Student: What is the target here, and where does the binder sit on it?

Tutor: The target is L-dopachrome isomerase from a limpet (Patellogastropoda), a relative of the cytokine MIF; the chain shown may be only one domain. The binder is a nanobody. Its site on the target is a helical face, with Phe28, Asn81, Lys82, Thr84, Gln85, Phe86, Cys88, Ile89 and His90, and the loop after it, His92 to Glu95. The middle is greasy, around Phe28, Phe86 and Ile89, while Lys82, His90 and Glu95 bring polarity and charge.

Student: These are the sequences I have, each numbered sequentially from its first residue.
Target: MVNVCAVLKTNVHEKSIQKDFLSKFSDFLVTLTGADLKNITLELYTDVTMMRAGTTAPMLNIDFVHNSPQIDQTSKYEYANKITQFICIHLHIPEDRLQQKVDDELHYINNSQTKIHRTNRTW
Starting nanobody: QVQLVESGGGLVQAGGSLRLACIASGRTSSLKSMAWFRQAPGKEREFVAAIYLLIGETYYGESVKGRFTISRDNAKNTVYLQMNRLKPEDTAVYFCAADNVLYISVGPPENYQFWGQGTQVTVSS

Co-folded model of the target and the binder:
């Protein structure tokens, strides 16, 4: 079972983003990863105060976390490139102002995988 | 350097179909999108359709939406334009174009750095 979590943080204003962006991105990720739609979690944070290279021009950070066996250390760059192109086209963010982290250690309780690997604790 | 070669043009009756192909050669790995434009005699070049090569997303001019389909075969470095329910108004020289920058707007011809020589499509009534 393939699961995907993507967290997008951008300084682009909410009203500048098409209302169907999340549903389009979900459909894109189904096609890209083969995950069932119900196993995709998306979070979009808009109007974030952020800066890169001394400027607040449009930018975006994305954390893409998955347990897909199709995405390994060599293939992950191909997936990252496709995700980058989708975001650039739909959110109008230049490629050089988009930063992406692809993490293949997504785990969750009650599957055959190991227990959830979390990074949000003081441990 | 990228070279684009169109094929598949010709004469067809109104209501008929044609399939155009555009084969890219040279340094094709840098290409981000490909498009079809058309130019009828005495008219400005008109956007027909575009596809982003990596993710496969497609866009169409209003006058062809629902009748034309753009598709790609990345293994062959080829894009196709399937033209159905052709009308005399579709008569034009059809040009293939390619973009290696990733411009967000697909309609402006100035966003494309490489162009084919064109193929004639003539639709008779």
């Amino acid at each position: 079972m393939v699961n995907v979590c993507a967290v997008l943080k951008t300084n682009v204003h909410e009203k500048s983003i098409q209302k169907d962006f999340l549903s389009k991105f979900s459909d894109f990720l189904v096609t890209l990863t083969g995950a069932d739609l119900k196993n995709i979690t998306l979070e979009l944070y808009t109007d974030v105060t952020m800066m890169r290279a001394g400027t607040t021009a449009p930018m975006l950070n994305i954390d893409f976390v998955h347990n897909s066996p199709q995405i390994d250390q060599t293939s992950k760059y191909e997936y990252a490139n496709k995700i980058t192109q989708f975001i650039c086209i739909h959110l109008h963010i230049p490629e050089d102002r988009l930063q992406q982290k692809v993490d293949d250690e997504l785990h969750y309780i009650n599957n055959s995988q190991t227990k959830i690997h979390r990074t949000n604790r003081t441990w | 350097q990228v070279q684009l070669v169109e094929s598949g043009g010709g004469l067809v009756q109104a209501g008929g179909s044609l399939r155009l192909a555009c084969i890219a050669s040279g340094r094709t790995s840098s290409l981000k999108s490909m498009a079809w434009f058309r130019q009828a005699p005495g008219k400005e070049r008109e956007f027909v359709a575009a596809i982003y090569l990596l993710i496969g997303e497609t866009y169409y001019g209003e006058s062809v939406k629902g009748r034309f389909t753009i598709s790609r075969d990345n293994a062959k470095n080829t894009v196709y334009l399937q033209m159905n329910r052709l009308k005399p108004e579709d008569t034009a020289v059809y040009f293939c174009a390619a973009d290696n920058v990733l411009y967000i707007s697909v309609g402006p011809p100035e966003n494309y750095q490489f162009w084919g020589q064109g193929t004639q499509v003539t639709v008779s009534s």

Tutor: In the starting model, CDR2 does most of the work. The binder's Ile55 reaches the target's Phe28, Lys82, Gln85, Phe86 and Ile89, and its backbone hydrogen-bonds to Gln85. Binder Glu57 hydrogen-bonds to target His90. No experiment has tested any of this: structures and outcomes alike are model predictions.

Student: Start with CDR3. What about Leu102→Ala?

Tutor: Leu102 lies against the target's Gln85 and Glu95. The substitution is predicted to be deleterious. The model offers no reliable pose for the variant, so its new contacts are unknown; a smaller side chain giving up nonpolar contact is a plausible reason in this parent.

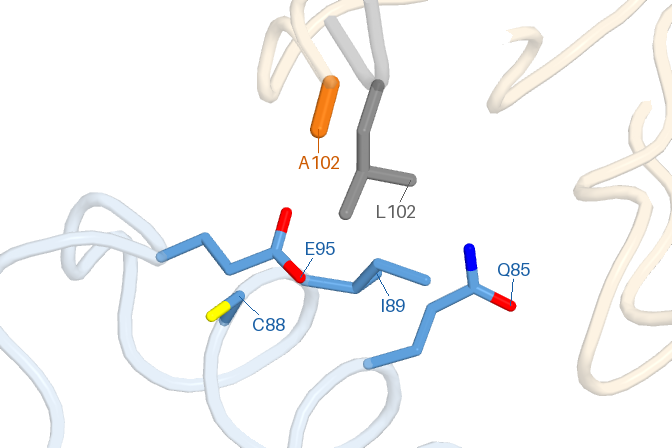
Leu102→Ala in close-up, with the old side chain in gray, the new one in orange and target residues Gln85, Cys88, Ile89 and Glu95 in blue. Each close-up shows one of several predicted models, with close polar atoms joined by dashes; a bond that most other predictions lack is treated as absent in the text.

Student: Next, Leu54→Asp in CDR2 together with Ile104→Gln in CDR3?

Tutor: Leu54 touches the target's Asn81, Lys82 and Gln85, and Ile104 rests on His92. Predicted affinity falls for the pair. Both changes swap a greasy side chain for a polar one, which may be the trouble, but the design cannot say which matters more, and its pose is too uncertain to read.

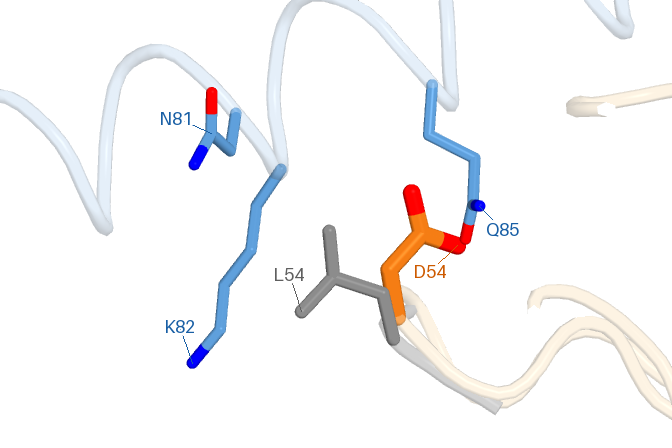
Leu54→Asp laid onto the earlier design's pose, with target residues Asn81, Lys82 and Gln85.

Student: And staying greasy, with Leu54→Phe and Ile55→Val?

Tutor: Leu54 has the contacts just described, and Ile55 is the residue reaching Phe28 and Phe86 on the target. This double substitution is also predicted to be deleterious. One side chain grows and the other shrinks, so a poorer fit is possible, though no dependable pose shows it and the two effects are not separated.

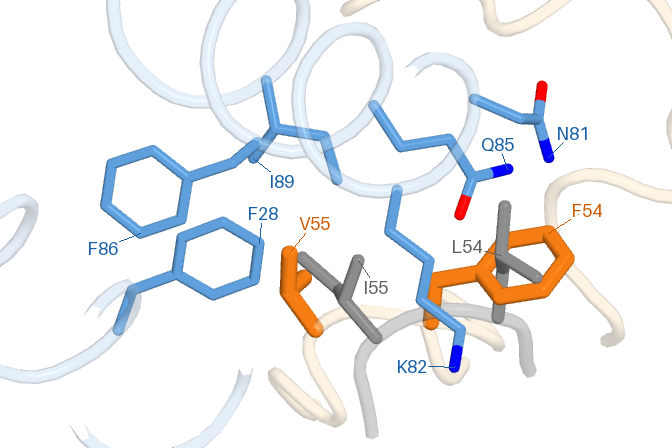
Leu54→Phe and Ile55→Val, with target residues Phe28, Asn81, Lys82, Gln85, Phe86 and Ile89.

Student: What does Tyr59→Ile do, at the end of CDR2?

Tutor: Tyr59 only grazes the target's Ile89 and His90. The model expects weaker binding with Ile. Such slight contacts do not explain the loss, and the variant's own pose is unclear.

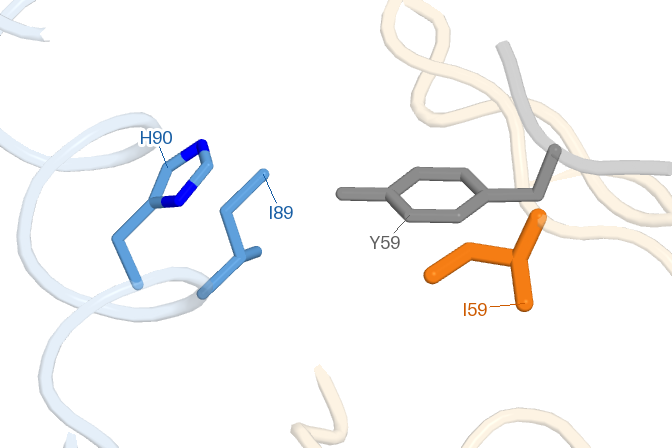
Tyr59→Ile beside target residues Ile89 and His90.

Student: Then Glu57→Arg with Leu102→Ser?

Tutor: Glu57 hydrogen-bonds to the target's His90, and Leu102 covers Gln85 and Glu95. The predicted effect is deleterious. Arg reverses the charge facing a histidine that can itself carry positive charge, which may hurt, but Leu102→Ser could be as much to blame. No trustworthy pose settles it.

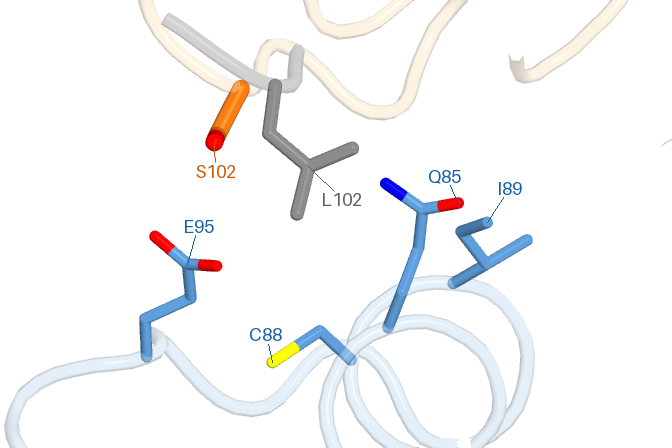
Leu102→Ser laid onto the earlier design's pose, with target residues Gln85, Cys88, Ile89 and Glu95.

Student: How about Tyr52→Asn plus Leu54→Asp, both in CDR2?

Tutor: Tyr52 sits on the target's Ile89, next to Leu54's patch of Asn81, Lys82 and Gln85. Predicted affinity falls again. Two nonpolar contacts are traded for polar groups, a likely handicap beside Ile89, but the shares of the two are unknown and the pose is unresolved.

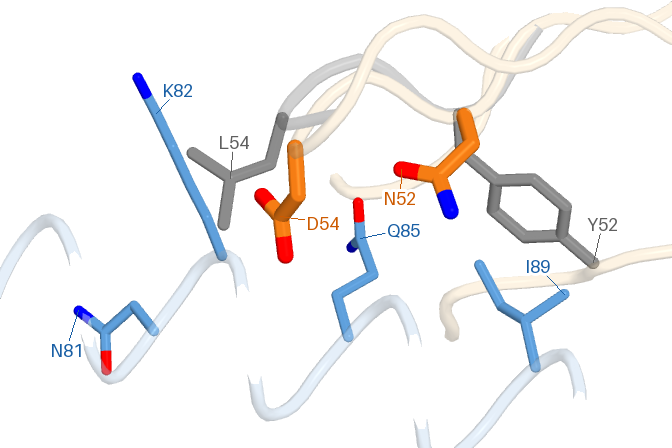
Tyr52→Asn and Leu54→Asp laid onto the earlier design's pose, with target residues Asn81, Lys82, Gln85 and Ile89.

Student: And Tyr52→Lys by itself?

Tutor: The old contact is the same one, Tyr52 on the target's Ile89. Lys is predicted to be deleterious here, and this time the effect belongs to position 52 alone. A charged group is probably a poor partner for a greasy isoleucine, although the model does not place the Lys with confidence.

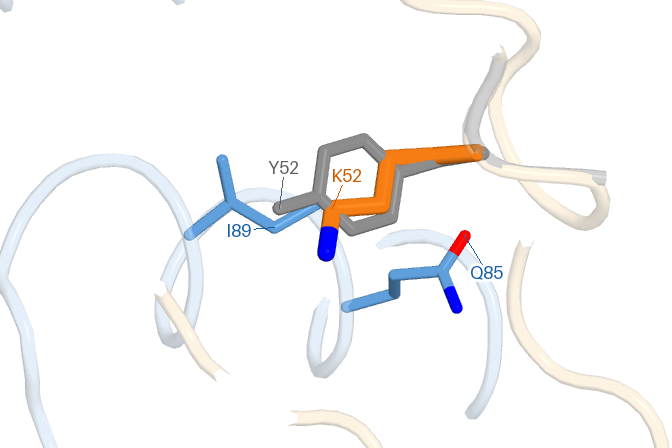
Tyr52→Lys laid onto the earlier design's pose, with target residues Gln85 and Ile89.

Student: Can we isolate position 54 too, with Leu54→Asn?

Tutor: Yes: Leu54, against the target's Asn81, Lys82 and Gln85, is the only residue changed. The prediction is a loss of affinity. Though its neighbors are polar or charged, the site seems to prefer a nonpolar side chain here, perhaps for the contact it makes with their carbon chains. The new contacts cannot be read.

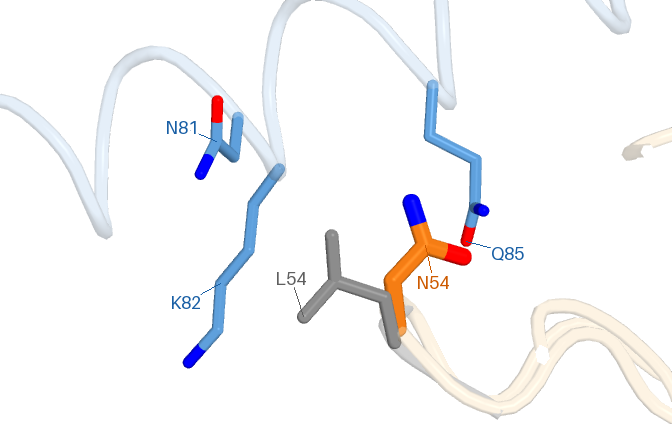
Leu54→Asn laid onto the earlier design's pose, with target residues Asn81, Lys82 and Gln85.

Student: Lys32→Arg in CDR1 keeps the charge. What happens?

Tutor: Lys32 makes only light contact with the target's Gln85 and Glu95. Even so, Arg is predicted to be deleterious. Both side chains are positive, so charge does not account for it, nor do the contacts; the pose is not reliable enough to help.

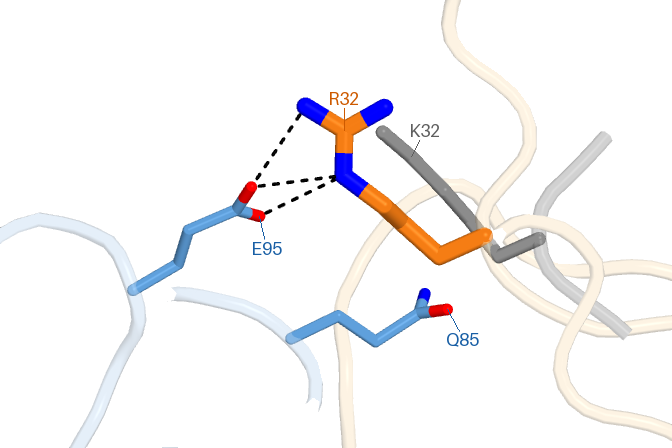
Lys32→Arg beside target residues Gln85 and Glu95.

Student: What about Lys32→Pro with Tyr59→Lys?

Tutor: Both old residues are peripheral, Lys32 near the target's Gln85 and Glu95, Tyr59 near Ile89 and His90. Together the substitutions are expected to weaken binding. Pro removes a positive charge near Glu95, which may contribute, but the pair is not separated and no pose stands out.

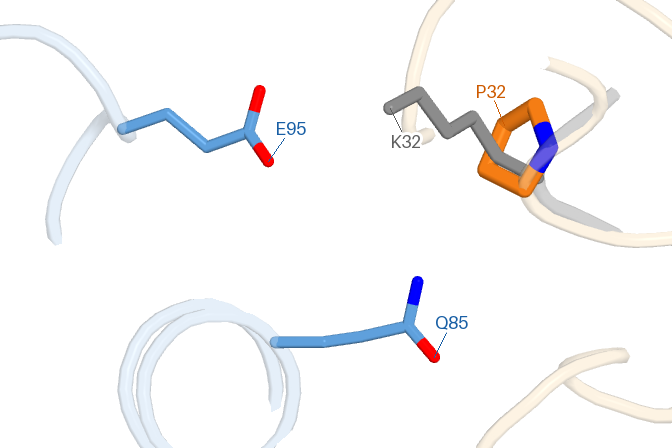
Lys32→Pro laid onto the earlier design's pose, with target residues Gln85 and Glu95.

Student: Now Tyr52→Leu in CDR2 with Tyr103→Pro in CDR3?

Tutor: Tyr52 lies on the target's Ile89, while Tyr103 has no steady contact with the target. This pair is predicted to be beneficial, and it becomes the new parent. Leu52 now touches both Gln85 and Ile89, and Pro103 brushes Gln85, Cys88 and Ile89. Elsewhere, the backbones of Lys32 and Leu102 gain hydrogen bonds to the target's Gln85 and Glu95, and Leu102 reaches Thr84; Leu54 lets go of Lys82 and Ile55 of Ile89. Leu suits a greasy neighbor, but how much Pro103 adds is unknown.

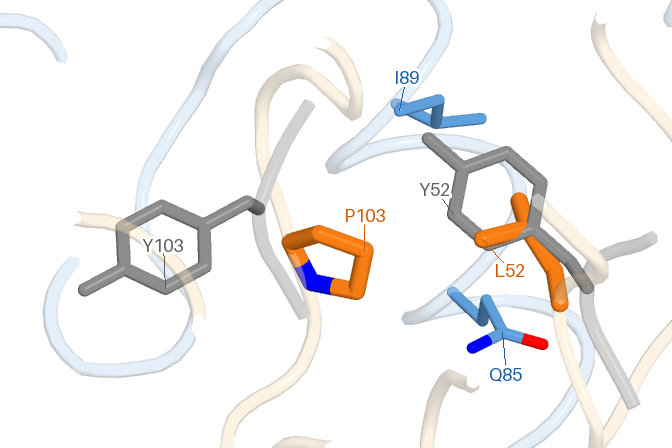
Tyr52→Leu and Tyr103→Pro, with target residues Gln85 and Ile89.

Student: On that parent, what do Leu102→Asp and Ser105→Ala do?

Tutor: Leu102 now touches the target's Thr84, Gln85, Cys88 and Glu95 and hydrogen-bonds to Glu95 through its backbone; Ser105 barely meets Ile89. Predicted affinity falls sharply. Asp would put a negative charge near the negative Glu95, a likely cause, though Ser105→Ala is not ruled out and the pose is not dependable.

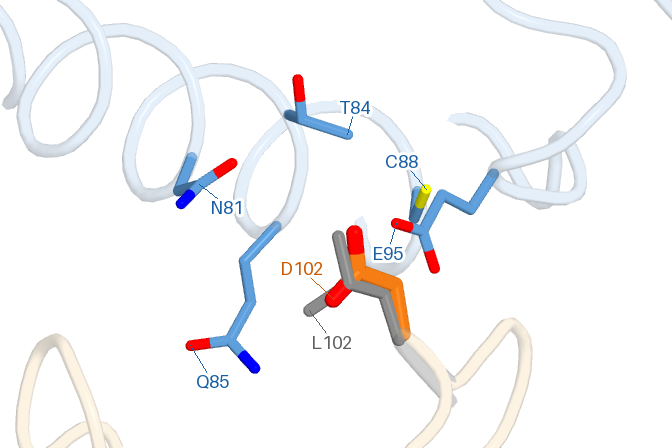
Leu102→Asp laid onto the earlier design's pose, with target residues Asn81, Thr84, Gln85, Cys88 and Glu95.

Student: Try Leu102→Ala again, now with Ile104→Pro?

Tutor: Leu102 has the contacts just listed. Ile104 touches the target's His92, Ile93 and Pro94, with a backbone hydrogen bond to His92. The pair is predicted to be beneficial and is carried forward. Ala102 loses Thr84 but keeps its other contacts and its backbone bond; Pro104 keeps its bond to His92 and its contact with His92 and Ile93. Binder Lys32 now forms a salt bridge with Glu95, and Val101 touches Glu95 too. That opposite-charge pairing may help. Ala102 did poorly alone in the starting design, so its value seems to depend on its surroundings.

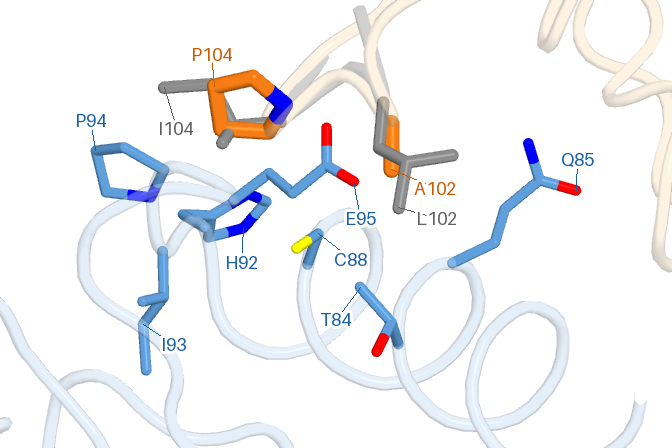
Leu102→Ala and Ile104→Pro, with target residues Thr84, Gln85, Cys88, His92, Ile93, Pro94 and Glu95.

Student: Back in CDR2, what about Leu54→Asn with Ile55→Trp?

Tutor: In this parent Leu54 touches the target's Asn81 and Gln85, and Ile55 touches Phe28, Lys82, Gln85 and Phe86; each backbone hydrogen-bonds to Gln85. The combination is predicted to be strongly deleterious. Asn54 already lost on its own in the starting design, and Trp may be too bulky beside Phe28 and Phe86, but its share is not isolated and no firm pose emerges.

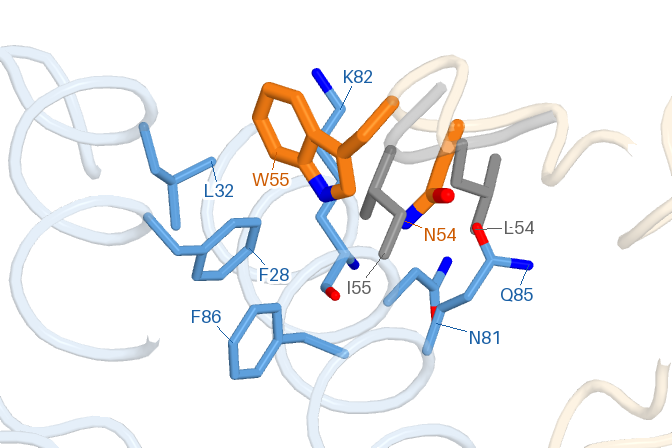
Leu54→Asn and Ile55→Trp laid onto the earlier design's pose, with target residues Phe28, Leu32, Asn81, Lys82, Gln85 and Phe86.

Student: And Ser105→Asp in CDR3?

Tutor: Ser105 barely meets the target's Ile89. The substitution is predicted to be strongly beneficial, and it becomes the parent. Yet Asp105 touches Ile89 just as lightly, so the contacts do not explain the gain.

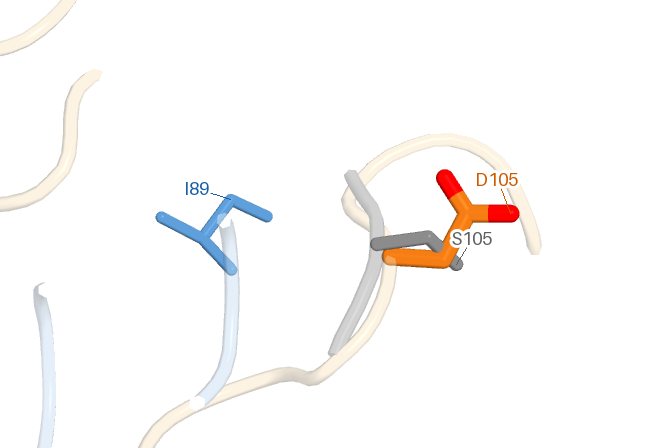
Ser105→Asp beside target residue Ile89.

Student: Where does that leave the overall best?

Tutor: It is this last parent, carrying Tyr52→Leu, Leu102→Ala, Tyr103→Pro, Ile104→Pro and Ser105→Asp, with a predicted affinity far above the starting design's.
Final nanobody: QVQLVESGGGLVQAGGSLRLACIASGRTSSLKSMAWFRQAPGKEREFVAAILLLIGETYYGESVKGRFTISRDNAKNTVYLQMNRLKPEDTAVYFCAADNVAPPDVGPPENYQFWGQGTQVTVSS

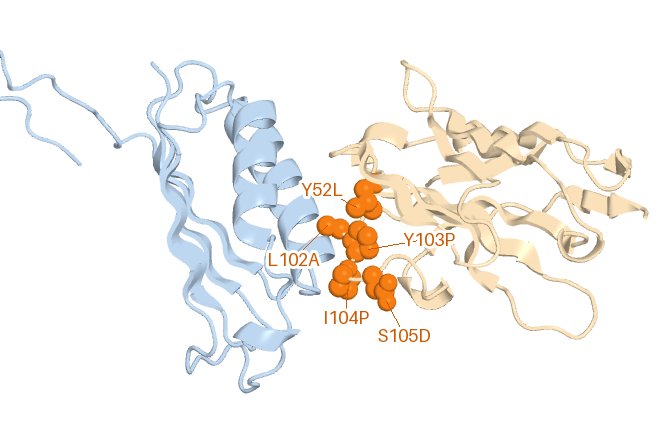
The whole final complex, with the target in pale blue, the binder in pale orange and the side chains that differ from the start as orange spheres.

Student: So what does this target want from a binder?

Tutor: The predictions favor a greasy CDR2 core: Leu52 on the target's Gln85 and Ile89, Leu54 by Asn81 and Gln85, and Ile55 toward Phe28 and Phe86. Lys at 52 and Asn at 54 each lose when tried alone; Asp at 54, and Val or Trp at 55, appear only in losing pairs, so the case against them is weaker. Around that core, charges should match: Glu57 with His90, and Lys32 with Glu95, where even Arg is predicted to do worse. Tyr59, now resting on Ile89, is best kept. In CDR3, small Ala102 works alongside Pro104 in the improved parent, with backbone bonds to Glu95 and His92, while Asp at 102 looks risky near Glu95. Asp105 is favored for reasons the contacts leave open. Whether any of these designs really binds remains unknown.